# A nanobody against an Spx/MgsR family regulatory protein

The target is an Spx/MgsR family RNA polymerase-binding regulatory protein from a Tissierellia bacterium: MTRLFCIDRCTTCQAAKKDLKERGVAYDSIDLKTDPPTKEELTRWIKQHPRGIAAFFNTSGILYRELDMKTKRKELSEEELVELLSSEGMLVKRPILEYQGEVIVGYKKEMYEDFFDAK

The starting binder is a 125-residue nanobody (VHH): DVQLVESGGGLVNPGGSLRLSCAASGRTDIIGYMGWFRQAPGKEREFVVAINSAGNTVDAVSLEGRFTISRDNAKNTVYLQINSLRPEDTAVYYCASTVAVNPAVLRDQSRYLYWGQGTLVTVSS

The two are predicted to dock like this:
Amino acid sequence: MTRLFCIDRCTTCQAAKKDLKERGVAYDSIDLKTDPPTKEELTRWIKQHPRGIAAFFNTSGILYRELDMKTKRKELSEEELVELLSSEGMLVKRPILEYQGEVIVGYKKEMYEDFFDAK
Amino acid sequence: DVQLVESGGGLVNPGGSLRLSCAASGRTDIIGYMGWFRQAPGKEREFVVAINSAGNTVDAVSLEGRFTISRDNAKNTVYLQINSLRPEDTAVYYCASTVAVNPAVLRDQSRYLYWGQGTLVTVSS
């Protein structure tokens, strides 16, 4: 199952959608605001991602700043951080592509090229 | 870690009132919402109400306004005022806290990482 986690009016999300369309990759579009990743999904993705939980935070976001997540990431346990990410999609880095059980976070054309070329 | 201690449970007559307290200690700065769940004998634990430090509340739809939550931020304590008590309100009442800040998820008990021991409220039949 292929899923793309995004929000509306996100330019990097639109770039990812265009890239997937050009590759002919079908996907289910998931709205991060209403359907953030579950704790189980995040735990699985964090374990496989080279940068771990750090990769999944929208560090440039307003909510990230308002909640002082720079400090909280140093103080909170992984379980507490996963609870925040799974309960508030605006904290989650987008887009997230889940493809064949693997996850890729953010969008750069080269990153998608490298990912799909290895498939 | 957050520690939560409930108090104020007991035996009450139908139509009476009771005020439960939940004092939070430890890492209270990480609390997004504190709230109350209850579990009647033989039933699943159910959401009652939650409140954040700004005083914003989320209530269970079915409680008909009989349950009022309030908060004393200086004491890190929340209170549950239960009015017009009925026999079906008999339950163990649990205080719980979550780091979540999104009110839409607060009815889901899996969002609450820290729980008190519970305090028993018995409404005589």

The site is largely helical and rich in acidic residues. Target Glu75, Glu79, Glu80, Glu83 and Glu88 lie among the nonpolar Leu67, Leu76 and Leu84, with Lys39, Ser86 and Ser87 completing the surface. The nanobody meets it through CDR3 and part of CDR1. Numbering is sequential along each chain and follows no antibody scheme.

All structures and binding outcomes here are computed predictions, not measurements. Each variant is compared with its parent, the best design up to that point.

## 1. p.Ala100Ser and p.Arg111Val

Both mutations fall in CDR3. Binder Ala100 only grazes target Glu83, Leu84 and Ser87. Binder Arg111 rests against Glu83 and Ser87, forms a salt bridge with Glu83, and hydrogen-bonds to the side chain and backbone of Ser86. The model marks the variant as probably a worse binder, and the parent stays.

Ser100 gains a hydrogen bond to target Ser87, while Val111 keeps only its packing against Glu83. Losing arginine's polar network plausibly outweighs the new bond, although the two effects cannot be separated.

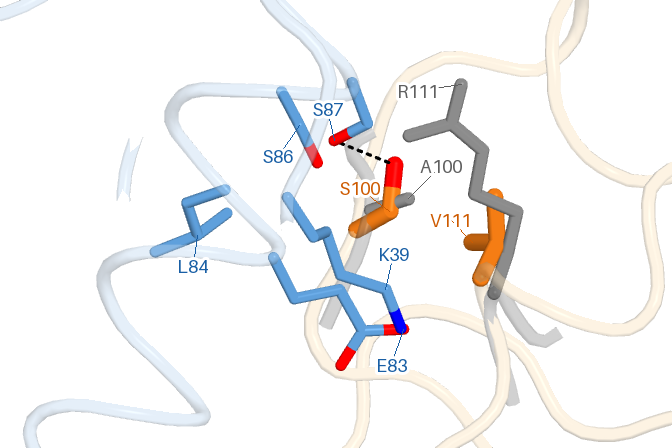
Binder p.Arg111Val and p.Ala100Ser near target Glu83, Ser86 and Ser87, with old side chains gray, new ones orange and target residues blue. The close-ups each come from a single predicted structure, whose polar contacts are dashed; the text follows the consensus of the predictions, so the two can differ.

## 2. p.Val105Tyr

Binder Val105, in CDR3, lies against target Ser87. Once it becomes tyrosine, the nanobody is expected to grip the target more loosely than the parent does, so valine is kept.

Tyr105 still touches Ser87 and also reaches target Pro36. The contacts do not explain the decline, but they show that a longer reach need not improve a design.

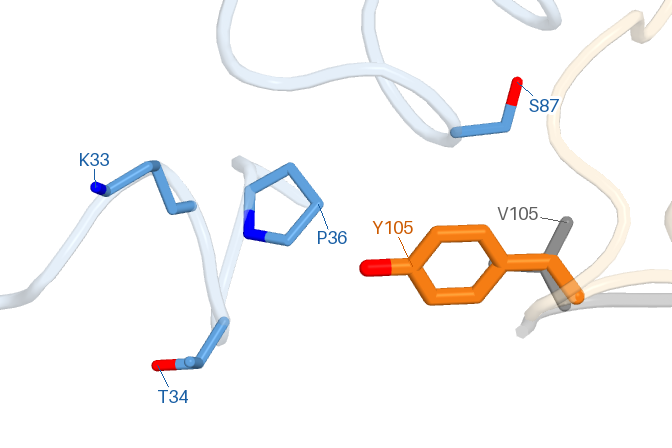
Binder p.Val105Tyr with target Lys33, Thr34, Pro36 and Ser87.

## 3. p.Ser110Tyr and p.Tyr114His

In CDR3, binder Ser110 hydrogen-bonds through its backbone to target Lys39, and binder Tyr114 hydrogen-bonds to target Glu80. According to the model, this pair of mutations likely diminishes binding, and neither is retained.

The variant cannot be placed reliably on the target, so its contacts are unknown. Histidine may be too short to reach Glu80 as tyrosine does, or the new ring at 110 may disturb the loop.

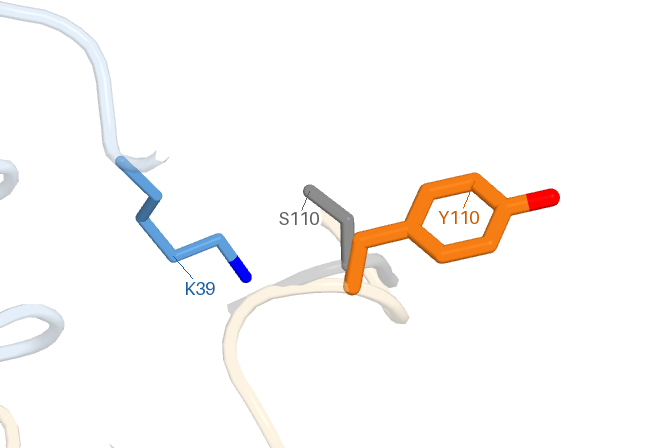
Binder p.Ser110Tyr beside target Lys39.

## 4. p.Arg27Asn and p.Arg111Leu

Binder Arg27, in CDR1, forms a salt bridge with target Glu80 and a hydrogen bond to the backbone of Glu75. Binder Arg111 engages target Glu83, Ser86 and Ser87. Replacing both greatly weakens predicted affinity, and the parent is unchanged.

No dependable binding geometry emerges. The variant gives up both interface arginines opposite an acidic surface, and leucine offers no side-chain hydrogen bond in return. That is a likely cause, though each mutation's share is unknown.

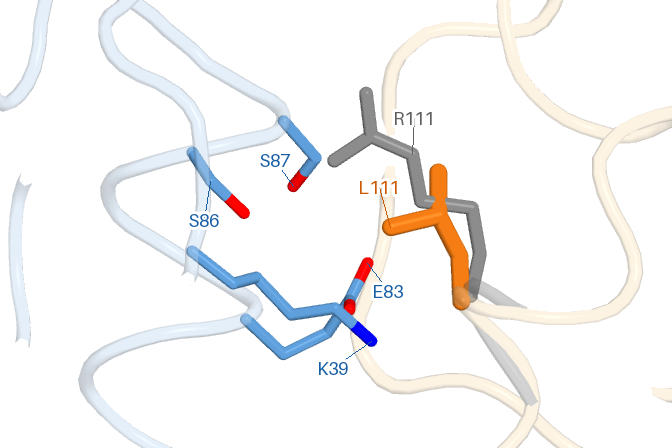
Binder p.Arg111Leu, with the variant laid onto the earlier design's pose, near target Lys39, Glu83, Ser86 and Ser87.

## 5. p.Leu113Thr

Consider binder Leu113, a CDR3 residue that leans on target Glu79 and Glu80. Threonine in its place severely hurts predicted binding, so leucine remains.

The model leaves the variant's position uncertain. Glutamate has a nonpolar stem beneath its charged tip, which leucine can cover. The shorter, more polar threonine probably covers it poorly.

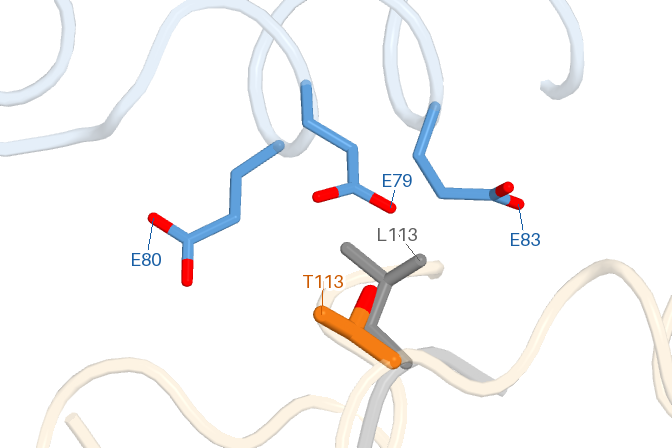
Binder p.Leu113Thr with target Glu79, Glu80 and Glu83.

## 6. p.Tyr114Val

This mutation replaces binder Tyr114, the hydrogen-bond partner of target Glu80. The prediction is that the variant probably binds less well, and it is set aside.

No trustworthy pose is available, but valine has neither tyrosine's length nor its hydroxyl and cannot make the same bond. As a lone mutation, it shows that Tyr114 matters in the model, which variant 3 could only suggest.

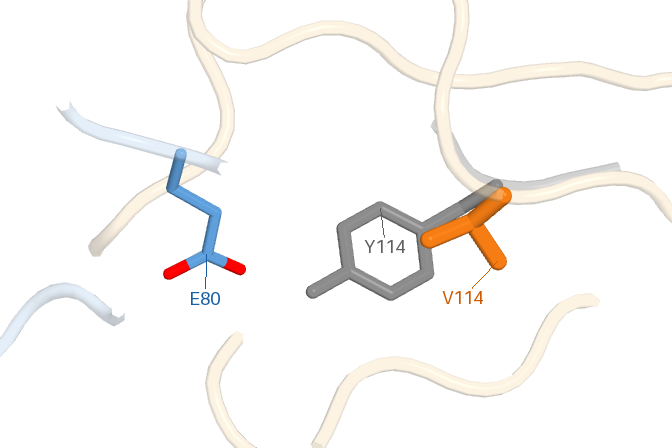
Binder p.Tyr114Val opposite target Glu80.

## 7. p.Asp29Ser and p.Ala54Asp

Binder Asp29, in CDR1, holds its negative charge close to that of target Glu75. Binder Ala54, in CDR2, has no persistent contact with the target. With both mutations made, the nanobody is predicted to hold the target more tightly than the parent does, and this variant becomes the new parent.

Ser29 just brushes Glu75, and Asp54 makes no lasting contact. Relief of charge repulsion at 29 is the natural inference, but neither mutation is tested alone, so the gain belongs to the pair.

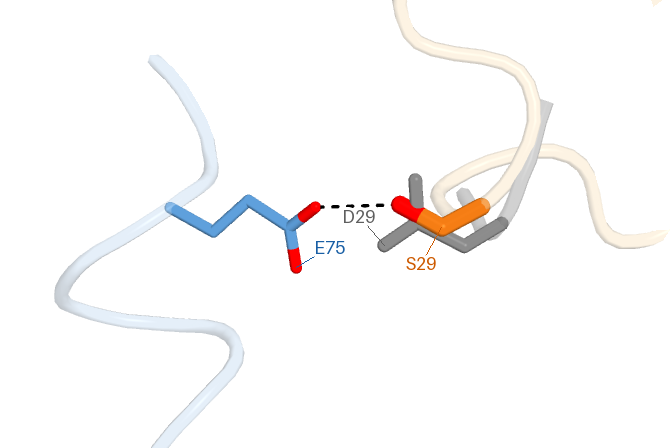
Binder p.Asp29Ser beside target Glu75.

## 8. p.Thr98Tyr

Binder Thr98, near the beginning of CDR3, makes only glancing contact with target Glu83. The model indicates that tyrosine here likely diminishes binding by a wide margin, and threonine stays.

The variant has no well-defined pose. A lightly touching residue does not necessarily have room beside it, and the aromatic ring may crowd the target or reshape the base of the loop.

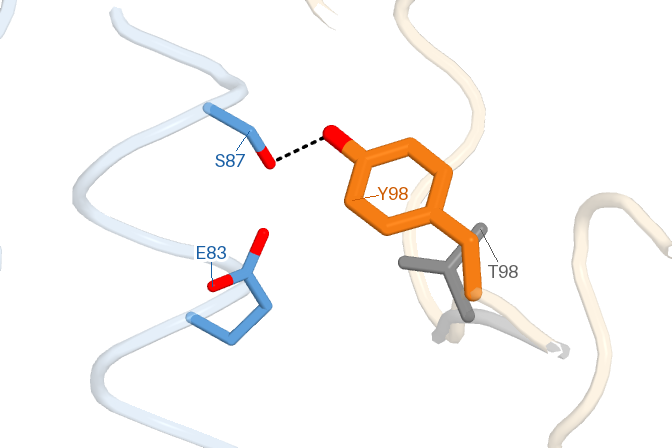
Binder p.Thr98Tyr with target Glu83 and Ser87.

## 9. p.Ser110Lys and p.Tyr114Trp

These mutations return to binder Ser110, whose backbone bonds to target Lys39, and binder Tyr114, which bonds to target Glu80. Together they sharply lower the computed affinity, and both are discarded.

The model cannot settle on an arrangement for the complex. Tryptophan is aromatic but lacks tyrosine's hydroxyl, as do the histidine and valine tried earlier. Lysine at 110 might also be repelled by Lys39, though this position is never changed in isolation.

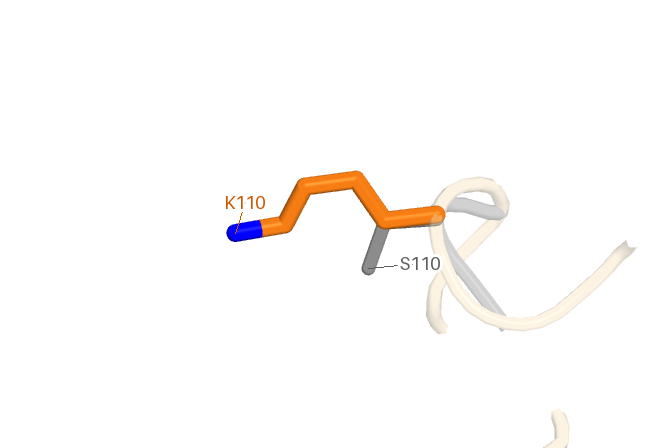
Binder p.Ser110Lys, with the variant laid onto the earlier design's pose and no target residue near enough to be drawn.

## 10. p.Val99Tyr and p.Ala100Thr

Here two CDR3 neighbours change together. Binder Val99 nestles against target Glu80, Glu83 and Leu84, while binder Ala100 skims Glu83, Leu84 and Ser87. The pair is predicted to hurt binding badly, and the parent is retained.

The resulting pose is too uncertain to read. Both side chains grow where the loop already lies close to the target helix, so crowding is a reasonable explanation, with either or both responsible.

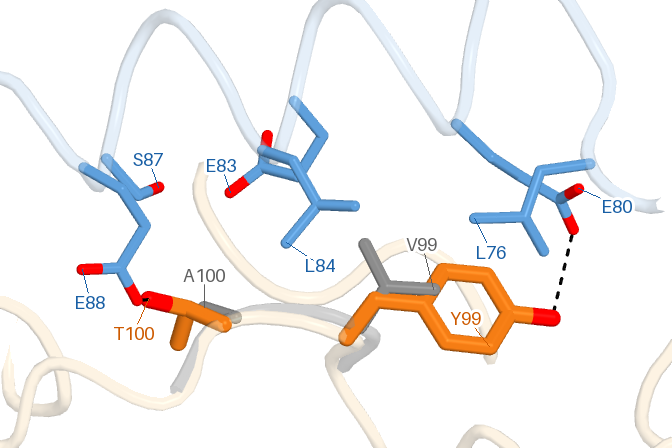
Binder p.Val99Tyr and p.Ala100Thr with target Leu76, Glu80, Glu83, Leu84, Ser87 and Glu88.

## 11. p.Leu106Met

Binder Leu106 belongs to CDR3 but makes no consistent contact with the target. In the model, the methionine variant is probably a better binder, and it takes over as the parent.

Met106 has no regular target contact either, so the interface does not account for the gain. The unbranched, flexible side chain may help the loop settle against the nanobody's own body, but this is conjecture.

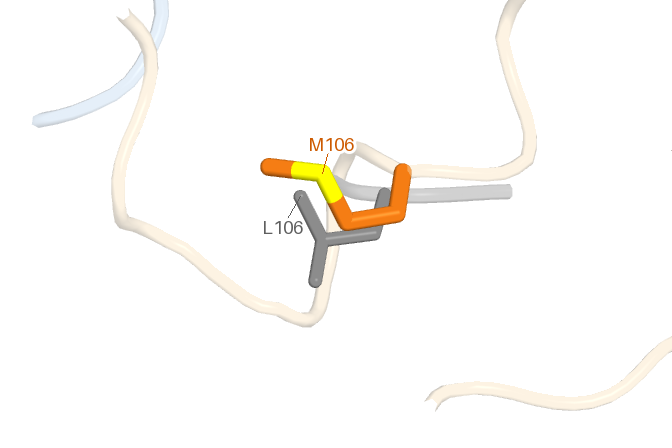
Binder p.Leu106Met, with no target residue close enough to be shown.

## 12. p.Val99Ile

Binder Val99, set against target Glu80, Glu83 and Leu84, is lengthened by a single carbon. With isoleucine in place, the predicted grip is far looser than the parent's, so valine is kept.

Ile99 preserves those contacts and adds target Leu76, which on its face would not suggest a loss. Taken with variant 10, the result suggests a space that fits valine closely, where extra bulk pushes the loop out of its preferred seat.

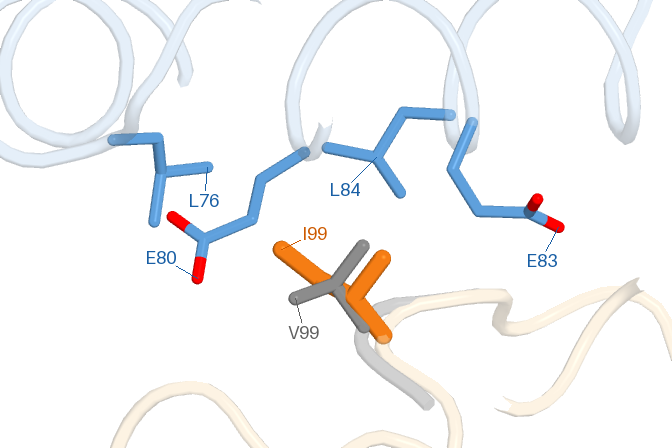
Binder p.Val99Ile among target Leu76, Glu80, Glu83 and Leu84.

## 13. p.Leu113Asn

Binder Leu113, which covers target Glu79 and Glu80, is exchanged for a polar residue of similar shape. The calculation suggests that asparagine likely reduces binding, and the mutation is dropped.

Asn113 loses the packing against both glutamates and only grazes target Glu83. Together with the threonine result, this implies that the position needs nonpolar surface, even though its partners are charged.

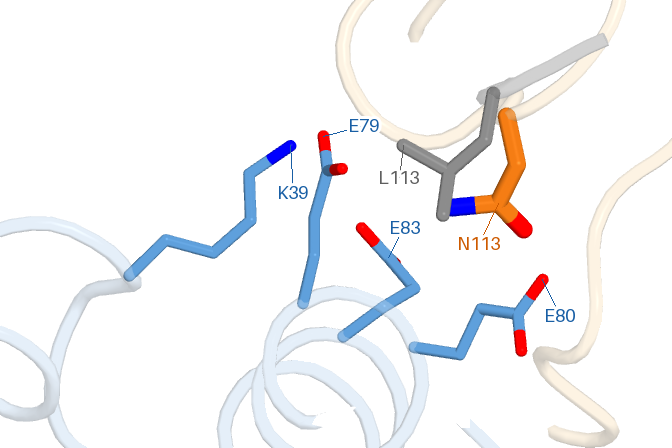
Binder p.Leu113Asn with target Lys39, Glu79, Glu80 and Glu83.

## 14. p.Arg111His

Binder Arg111 forms a salt bridge with target Glu83, hydrogen-bonds to Ser86, and packs against Glu83 and Ser87. Histidine at this position improves predicted affinity, and the variant becomes the parent.

His111 hydrogen-bonds to Glu83 and lies against Glu83, Ser86 and Ser87. The salt bridge and the bonds to Ser86 are gone, but binder Ala100 and Leu113 now pack against Glu83 as well. The compact ring may let the loop sit closer while keeping a polar link that valine and leucine could not supply. A full positive charge therefore appears dispensable here.

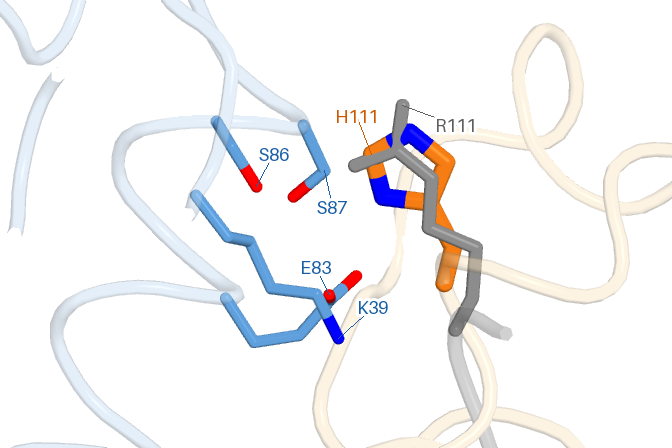
Binder p.Arg111His with target Lys39, Glu83, Ser86 and Ser87.

## 15. p.Val101Leu

Take binder Val101, the CDR3 residue that rests on target Leu67. Changing it to leucine leaves predicted binding about the same, and the parent keeps its valine.

Leu101 rests on Leu67 too. Either aliphatic side chain seems to satisfy this contact, suggesting more spare room here than at position 99.

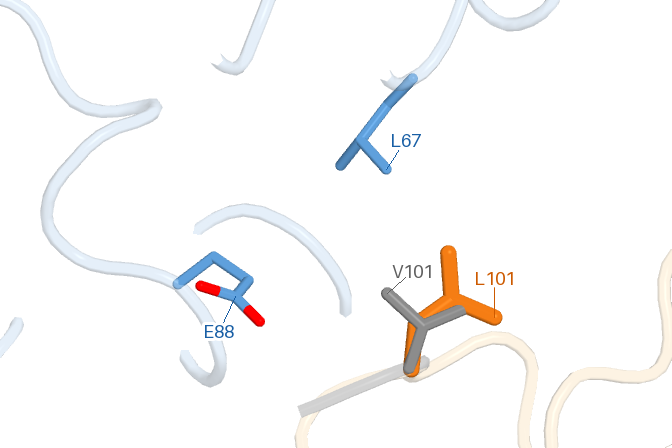
Binder p.Val101Leu with target Leu67 and Glu88.

## What the target asks of a binder

The best design overall is variant 14, which carries p.Asp29Ser, p.Ala54Asp, p.Leu106Met and p.Arg111His. It is predicted to bind far better than the starting nanobody, and the model is confident of its interface.

Its sequence is: DVQLVESGGGLVNPGGSLRLSCAASGRTSIIGYMGWFRQAPGKEREFVVAINSDGNTVDAVSLEGRFTISRDNAKNTVYLQINSLRPEDTAVYYCASTVAVNPAVMRDQSHYLYWGQGTLVTVSS

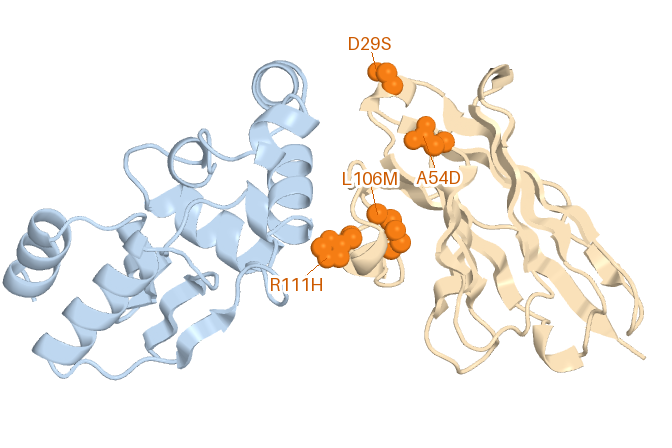
The whole final complex, with the target pale blue, the binder pale orange and the side chains that differ from the start shown as orange spheres.

The predictions favor a CDR3 fitted closely to the target helix running from Glu79 to Ser87. On the binder, they favor valine at 99 against target Glu80, Glu83 and Leu84, and nonpolar leucine at 113 across Glu80 and Glu83. Position 111 does best with histidine, which combines packing with a hydrogen bond to Glu83, and position 114 with tyrosine, which bonds to Glu80. Position 101 accepts valine or leucine against Leu67.

Other contacts persist around this core. Binder Arg27 pairs with target Glu80 and bonds to the Glu75 backbone, and binder Ile30 covers target Leu76 and Glu80. Binder Asn102 bonds to the backbone of target Ser87, and the binder's Ser110 backbone meets target Lys39. The best design also has a neutral residue facing Glu75 at position 29, introduced together with Asp54, and methionine at 106, whose benefit remains unexplained.

The predictions disfavor added bulk at binder positions 98, 99 and 105, small polar residues at 113, and the loss of Tyr114. From paired mutations, they also caution against purely aliphatic side chains at 111, the loss of Arg27, and larger residues at 100 or 110. On this acidic surface, they reward close fit and well-placed hydrogen bonds over simply adding positive charge or contact area.